Side-chain swaps in a minibinder against the ribonuclease P protein component

The binder covers a surface of the target where β-strands lie between helices and loops, and where lysines and arginines surround several nonpolar side chains. The target is the ribonuclease P protein component from unclassified Candidatus Omnitrophota, and the binder is a helical protein of 88 residues. Nothing here is measured: every structure and outcome is a computed prediction.

Target sequence: MHSHSFSRKESLKKNSSIKAVLDNGICHKSKSINVYILKNPRANINKAAFICKKALHQKKSVLRNRVRRILKEAYRQTKFILPAGYDIVIVGTKITQDTLSKEIEREILNVFKKIAFSDIKK

Starting binder sequence: MTAFERFQAALGSGDEEYERRIQALSMDEKREWIAILDGLLDELLDEMAAAEDAGDESALKDAMMKEELADQAQERFQETLAELEARQ

Here is the predicted structure of the unmutated complex.
């Protein structure tokens, strides 16, 4: 029941932190999103940021807000799989009016399971 | 000075100072900033599209970072404005 919230402390807020993930993180490309992930050995929690890469031809602010909400919701539902200590940037690349949040959940889950599996073996 | 640079100068680029400044602004100032940030966000999306078309990965990542920072600020202005409105 717990762990489906997303607090401000879980938000990746600093210029340098977001830039470090985009520049140095491992990019996992998926159908509708790219997930950049960087292990932060000093961190005790996961932090995430959510980016709308491309506005479609419709009202930009409405689509932008919808994309960020979908990404946040999908992250909230899937973050329990991921071990602590990661900085994450989820970029919506091909999200349209027809894209369902459950589709994004499956894409994130597939990425996070691969990461969790690799972390256990190390 | 760019619109993003003006935004950063006004609110800082940190955690606690940034939050304190947002909280201290009046309801009218928050509404004004929400509108300013709408314009900035539209510009940044255009910059992302242009960078992608040009194949300029560095410019694309820079615009993506700025867009998220502006989105976070606007969201915080909307949240704090709603809290003040609820007290009326």
């Amino acid at each position: 029941m717990h762990s489906h919230s997303f607090s401000r402390k879980e938000s990746l807020k600093k210029n340098s932190s977001i830039k470090a993930v985009l520049d140095n993180g491992i990019c996992h490309k998926s159908k509708s999103i790219n997930v950049y992930i960087l292990k932060n050995p000093r961190a005790n929690i996961n932090k995430a940021a959510f980016i709308c890469k491309k506005a479609l031809h419709q009202k930009k602010s409405v689509l932008r807000n919808r994309v960020r909400r979908i990404l946040k919701e999908a992250y909230r539902q899937t973050k329990f799989i991921l071990p602590a200590g990661y900085d994450i940037v989820i970029v919506g690349t091909k999200i349209t009016q027809d894209t369902l949040s459950k589709e994004i959940e499956r894409e994130i889950l597939n990425v996070f399971k691969k990461i969790a599996f690799s972390d256990i073996k190390k | 000075m760019t619109a993003f640079e003006r935004f950063q100068a006004a609110l800082g680029s940190g955690d606690e100072e940034y939050e304190r400044r947002i909280q201290a602004l009046s309801m009218d100032e928050k509404r004004e900033w929400i509108a300013i940030l709408d314009g900035l966000l539209d510009e940044l999306l255009d910059e992302m599209a242009a960078a992608e078309d040009a194949g300029d990965e560095s410019a694309l990542k820079d615009a993506m970072m700025k867009e998220e920072l502006a989105d976070q600020a606007q969201e915080r202005f909307q949240e704090t404005l709603a809290e003040l409105e609820a007290r009326q």

The binder's third and fourth helices make most of the contacts. Each mutant is built from, and compared with, the parent sequence, meaning the best design so far.

E67, on binder helix 4, only grazes the target's I51, C52 and R64. If E67Y goes into the binder, is the complex predicted to be more or less stable?

Result: More stable, and E67Y joins the parent sequence. Y67 rests against all three residues, so its ring probably covers nonpolar surface that glutamate leaves exposed. The gain comes even though binder D71 loses a salt bridge to target R64.

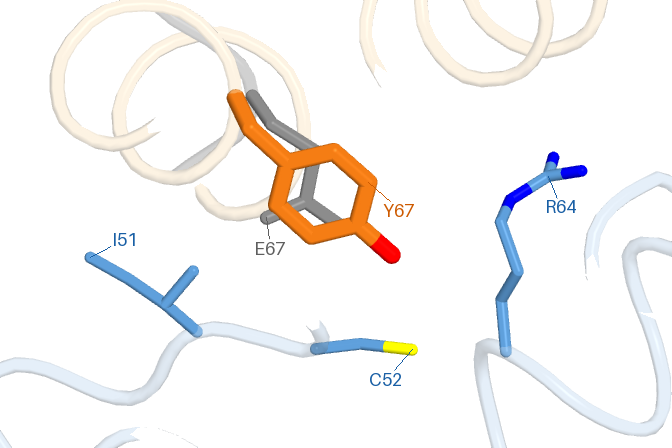
E67Y beside target I51, C52 and R64, with the old side chain gray, the new one orange and the target's residues blue. Only one of the repeated predictions is pictured each time, with dashes for its possible hydrogen bonds; a bond that most other predictions lack is treated as absent in the text.

D15, on binder helix 2, has no lasting contact with the target. Would the D15P mutant be expected to bind less well than the parent sequence?

Result: Yes, less well, so D15 stays. Proline does touch target K13 and K14, but it lacks a backbone NH and restricts the chain, which may strain helix 2.

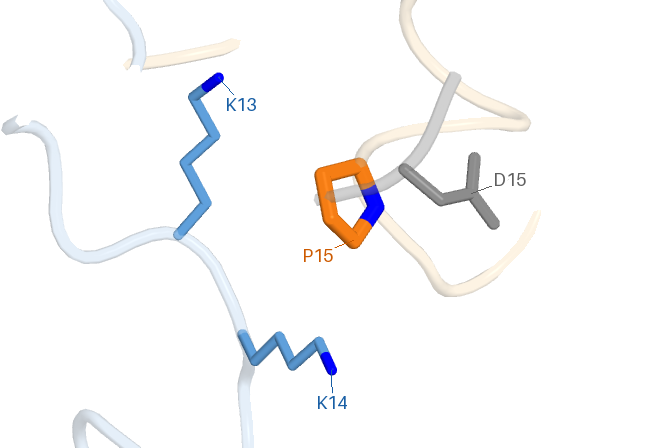
D15P near target K13 and K14.

Binder E52, on helix 3, forms a salt bridge with target K53. Binder E68, on helix 4, lies against target I18, A49, F50 and I51, hydrogen-bonds to the F50 backbone and pairs with R68. Does E52V with E68D strengthen predicted binding?

Result: No, modelled binding gets much weaker, and neither swap is kept. The mutant cannot be placed reliably on the target. Valine removes a charge and aspartate shortens a reach, and either could be responsible.

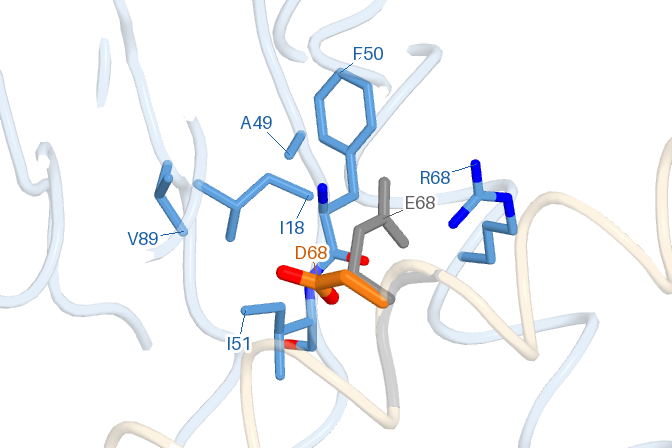
E68D laid onto the parent's pose, with target I18, A49, F50, I51 and R68.

On binder helix 4, K61 touches target L22 and hydrogen-bonds to its backbone, while Q78 brushes target N65. Do K61R and Q78S together improve predicted binding?

Result: No, they make it worse, and the parent sequence stands. R61 still touches L22 and gains a salt bridge to target D23, but the backbone hydrogen bond disappears. S78 makes no consistent contact. The new ion pair may not repay those losses.

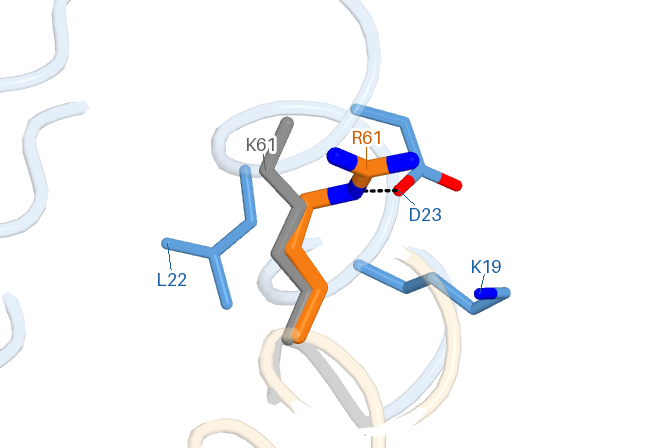
K61R beside target K19, L22 and D23.

Binder L41, on helix 3, leans on target R64, and binder E75, on helix 4, forms salt bridges with target R68 and K72. Say we put in L41Y and E75F. Gain, loss, or no real change in predicted binding?

Result: A large loss, so both are dropped. No trustworthy bound arrangement emerges. Phenylalanine cannot replace the salt bridges, and tyrosine may crowd R64, but their effects cannot be separated.

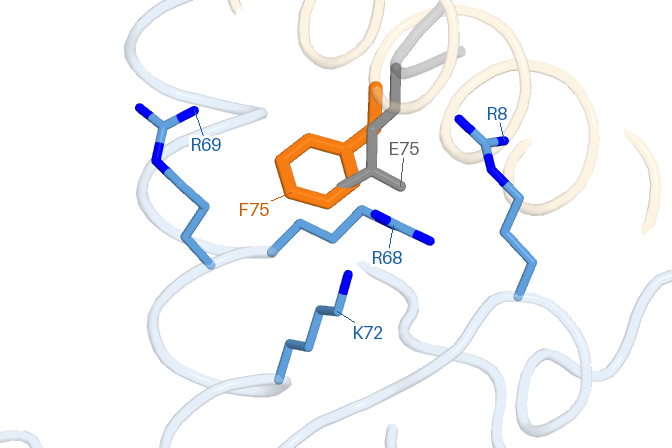
E75F among target R8, R68, R69 and K72.

L45, on binder helix 3, nestles against target C52 and R64. If L45F goes in, is the modelled complex more or less stable?

Result: Less stable, so leucine stays. F45 contacts target K53 instead, and binder D62 loses its salt bridge to target K19. The rigid ring probably fits poorly in the space that leucine fills.

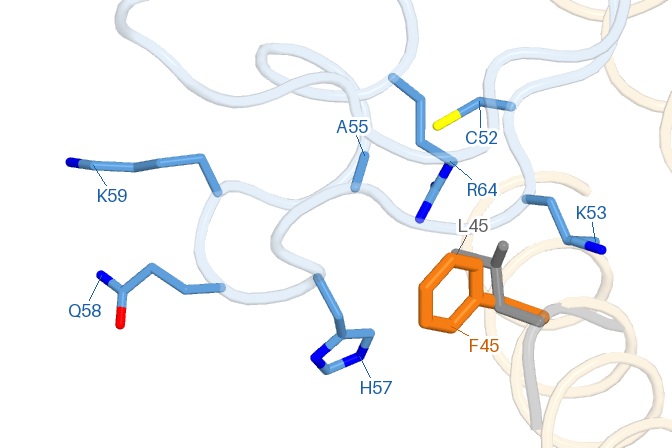
L45F with nearby target residues, including C52, K53, K59 and R64.

Binder L41 touches target R64, while binder R76, on helix 4, sits near the like charge of target R8. Would a mutant carrying L41W and R76W be expected to bind less well than the parent sequence?

Result: Yes, less well, and it is set aside. The tryptophans lie against the same two arginines, but elsewhere the binder loses contacts with target K19, C52 and K59 while gaining others with K13 and N15. The added bulk may shift the binder enough to outweigh any relief from repulsion.

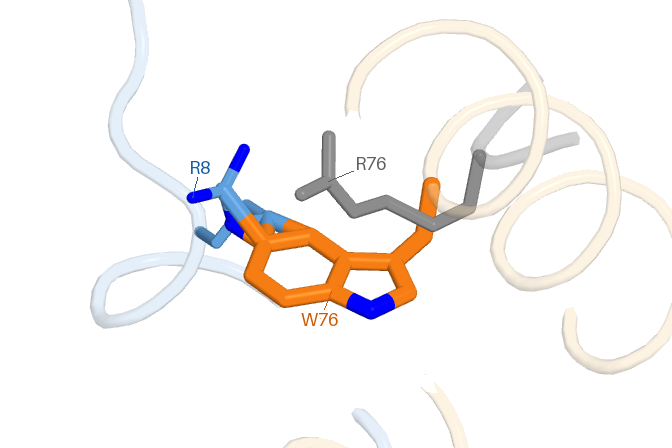
R76W next to target R8.

Binder L45 contacts target C52 and R64, and binder E52 pairs with target K53. Does combining L45F with E52A strengthen predicted binding?

Result: No, computed binding gets far weaker, and the parent sequence is unchanged. The complex is too uncertain for contacts to be read. L45F alone does less harm, which suggests that losing the K53 salt bridge adds to the damage.

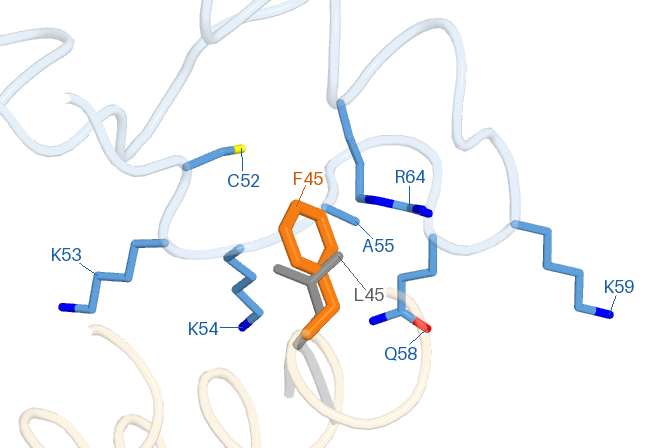
L45F amid target residues including C52, K53, K54 and R64.

The single swap E52Y replaces the binder's salt-bridge partner for target K53 with an aromatic residue. Does it improve predicted binding?

Result: No, it makes it far worse, with no dependable placement of the binder, so E52 stays. This mutant isolates position 52. The likely cause is that K53 loses its countercharge, although tyrosine's bulk may contribute.

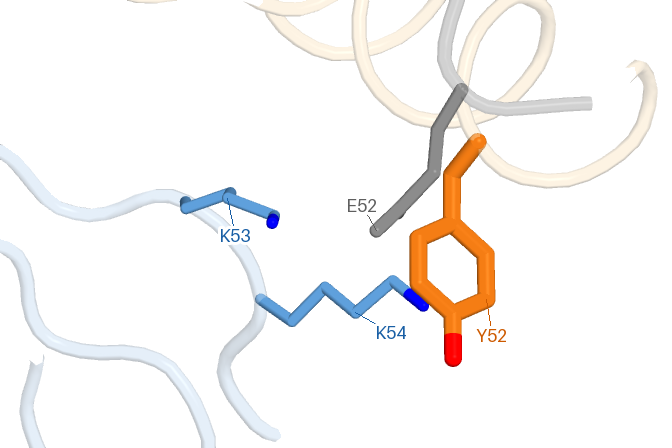
E52Y laid onto the parent's pose, beside target K53 and K54.

Target K53 pairs with binder E52 and is only lightly touched by binder L60, on helix 4. Say we introduce E52Q and L60E. Gain, loss, or no real change in predicted binding?

Result: No real change, and the parent sequence is retained. Q52 scarcely reaches K53, but E60 takes over the salt bridge. K53 apparently needs an acidic partner, which either helix can supply.

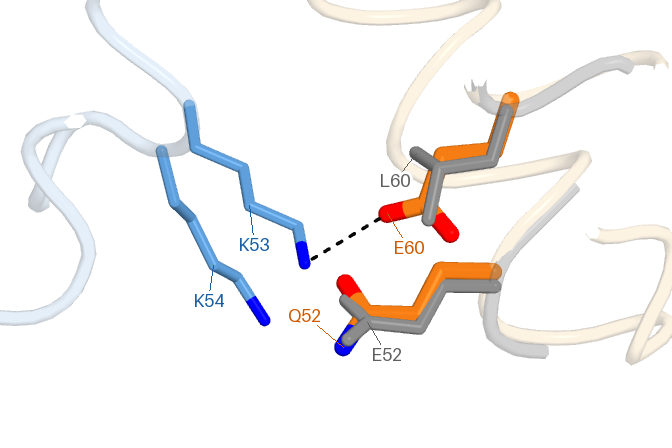
E52Q and L60E near target K53 and K54.

On binder helix 3, D46 pairs with target K59 and E52 with target K53. If D46L and E52K go in, is the predicted complex more or less stable?

Result: Much less stable, and neither swap survives. The binder finds no convincing position. Two acids are gone, and the new lysine probably repels K53.

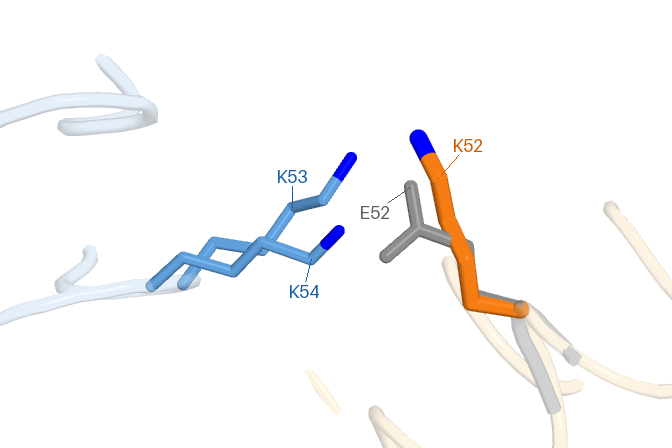
E52K laid onto the parent's pose, with target K53 and K54.

Binder M48, on helix 3, rests on target K53. Binder E68 contacts target I18 and A49 to I51, with a hydrogen bond to the F50 backbone and a salt bridge to target R68. Would a mutant with M48I and E68A be expected to bind less well than the parent sequence?

Result: No, it is predicted to bind better, and both swaps enter the parent sequence. I48 still touches K53, while A68 keeps I18 and I51 and gives up the polar bonds. Binder D42 and D46 also move from target K59 to K60. Burying a carboxylate beside isoleucines may cost more in lost hydration than its bonds return, though neither swap is tested alone.

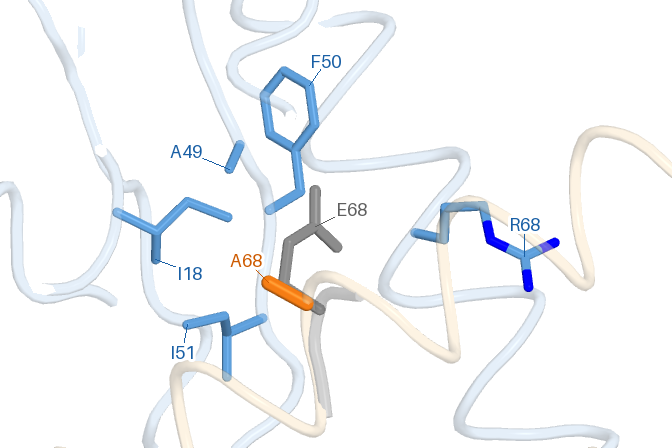
E68A facing target I18, A49, F50, I51 and R68.

Binder L45 now lies against target K53 and R64. Does L45Q strengthen predicted binding?

Result: No, it stays about the same, and L45 remains. Q45 hydrogen-bonds to target R64 and the C52 backbone, and touches K54. These bonds may merely offset the cost of taking an amide out of water and a lost contact between binder M64 and target V91.

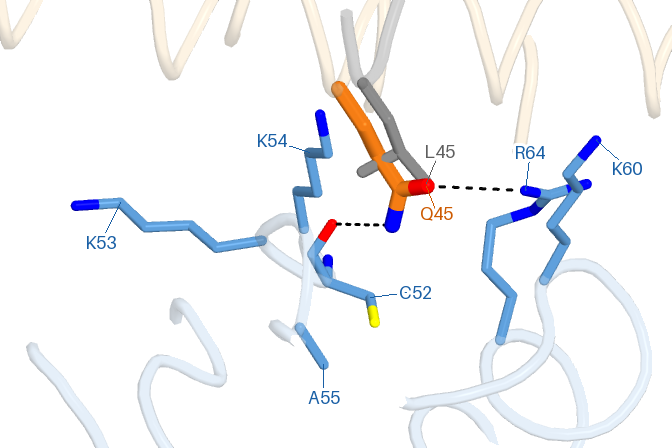
L45Q with target C52, K53, K54, A55, K60 and R64.

Binder D62, on helix 4, makes only glancing contact with target K19, while binder L45 touches target K53 and R64. Does L45Q together with D62E improve predicted binding?

Result: No, the pair is roughly neutral and is not adopted. Q45 repeats its hydrogen bonds, and the longer E62 forms a salt bridge with K19. Competition from water may leave that bridge worth little.

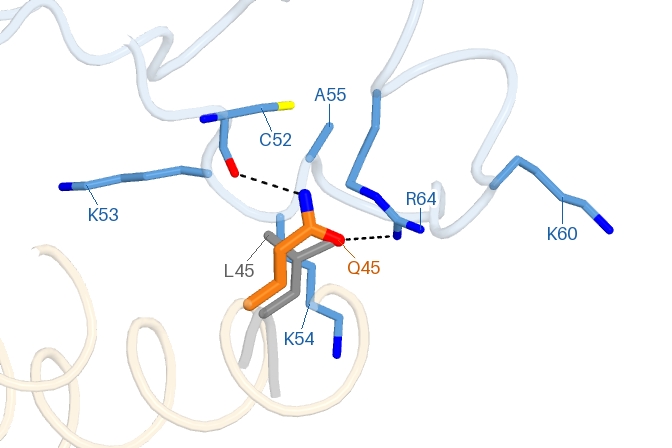
L45Q in the double mutant, near target residues including C52, K54 and R64.

Binder Y18, on helix 2, has no persistent target contact, and binder I48 touches target K53. Say we make Y18R and I48M. Gain, loss, or no real change in predicted binding?

Result: Gain, and this mutant becomes the parent sequence. R18 likewise makes no regular contact, and the restored M48 still touches K53. Binder L45 adds contacts with target C52 and K54, and binder M64 with target Y36. Flexible methionine may let the helices settle, but the contacts do not reveal which swap helps.

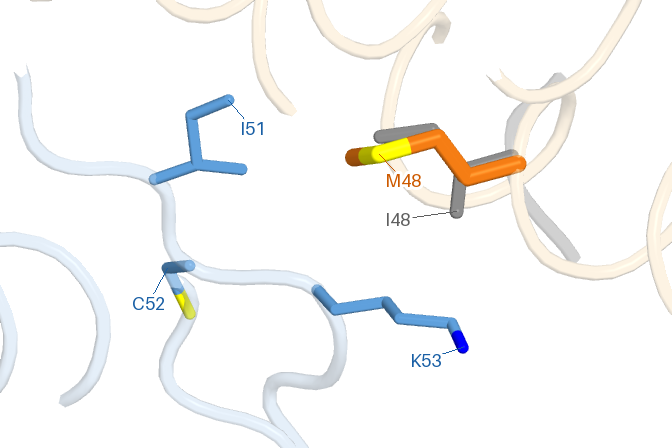
I48M beside target I51, C52 and K53.

Binder D42, on helix 3, touches target K60 and pairs with R64, while binder Y67 covers target I51, C52 and R64. If D42W and Y67R go in, is the modelled complex more or less stable?

Result: Far less stable, so both are rejected. No reliable complex is predicted. R64 would lose an acidic partner and an aromatic neighbor and face a positive charge, any of which could hurt.

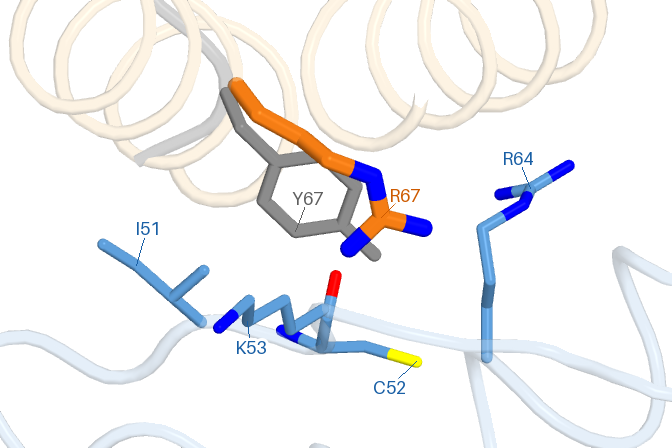
Y67R laid onto the parent's pose, with target I51, C52, K53 and R64.

Binder D42 forms a salt bridge with target R64, and binder D71, on helix 4, forms one with target R68. Would a mutant with D42Q and D71S be expected to bind less well than the parent sequence?

Result: Yes, less well, and both aspartates stay. Q42 keeps only a hydrogen bond to R64, S71 hardly meets R68, and binder D46 loses its bridge to target K60. Taken together, these neutral groups seem poor substitutes for acids.

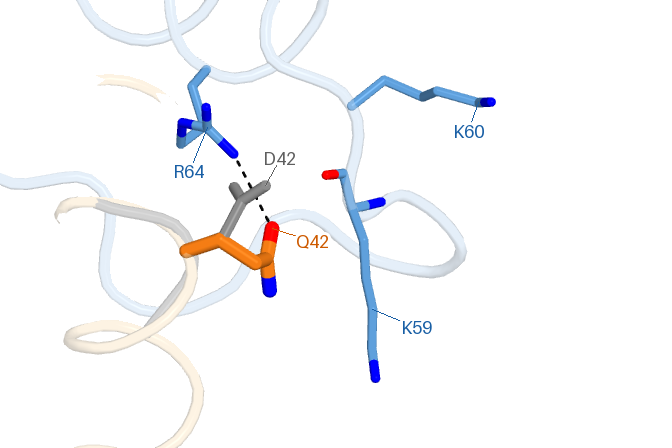
D42Q near target K59, K60 and R64.

The best design overall carries Y18R, E67Y and E68A, with methionine back at position 48. It is predicted to bind far better than the start, and its modelled interface is well defined.

Final binder sequence: MTAFERFQAALGSGDEERERRIQALSMDEKREWIAILDGLLDELLDEMAAAEDAGDESALKDAMMKYALADQAQERFQETLAELEARQ

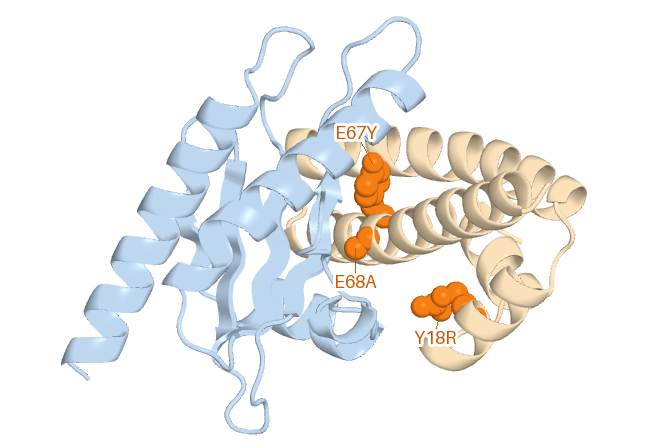
The whole final complex, with the target pale blue, the binder pale orange and the side chains that differ from the start as orange spheres.

The predictions favor a binder that meets this target's positive charges with acids. The clearest case is target K53, served by binder E52 or, about equally, by E60 alongside Q52. Binder D38 and D42 face target R64, D46 faces K60, D71 faces R68 and E75 faces K72. Support for these is less direct, since D38 is never varied and the others change only in double mutants.

Between the charges, the predictions favor nonpolar packing: tyrosine at binder position 67 over target I51 and C52, and probably a small residue such as alanine at 68 against target I18 and I51. Binder M64, M65 and L69 complete that patch, while L41, L45 and M48 lie along target R64 and K53. Binder position 45 also tolerates glutamine.

The predictions disfavor leaving target K53 without an acidic partner, and putting phenylalanine at binder position 45 or proline at 15. They also argue, from double mutants only, against aromatic residues at 41 or in place of the interface acids. An extra hydrogen bond or salt bridge is not enough by itself to improve predicted binding.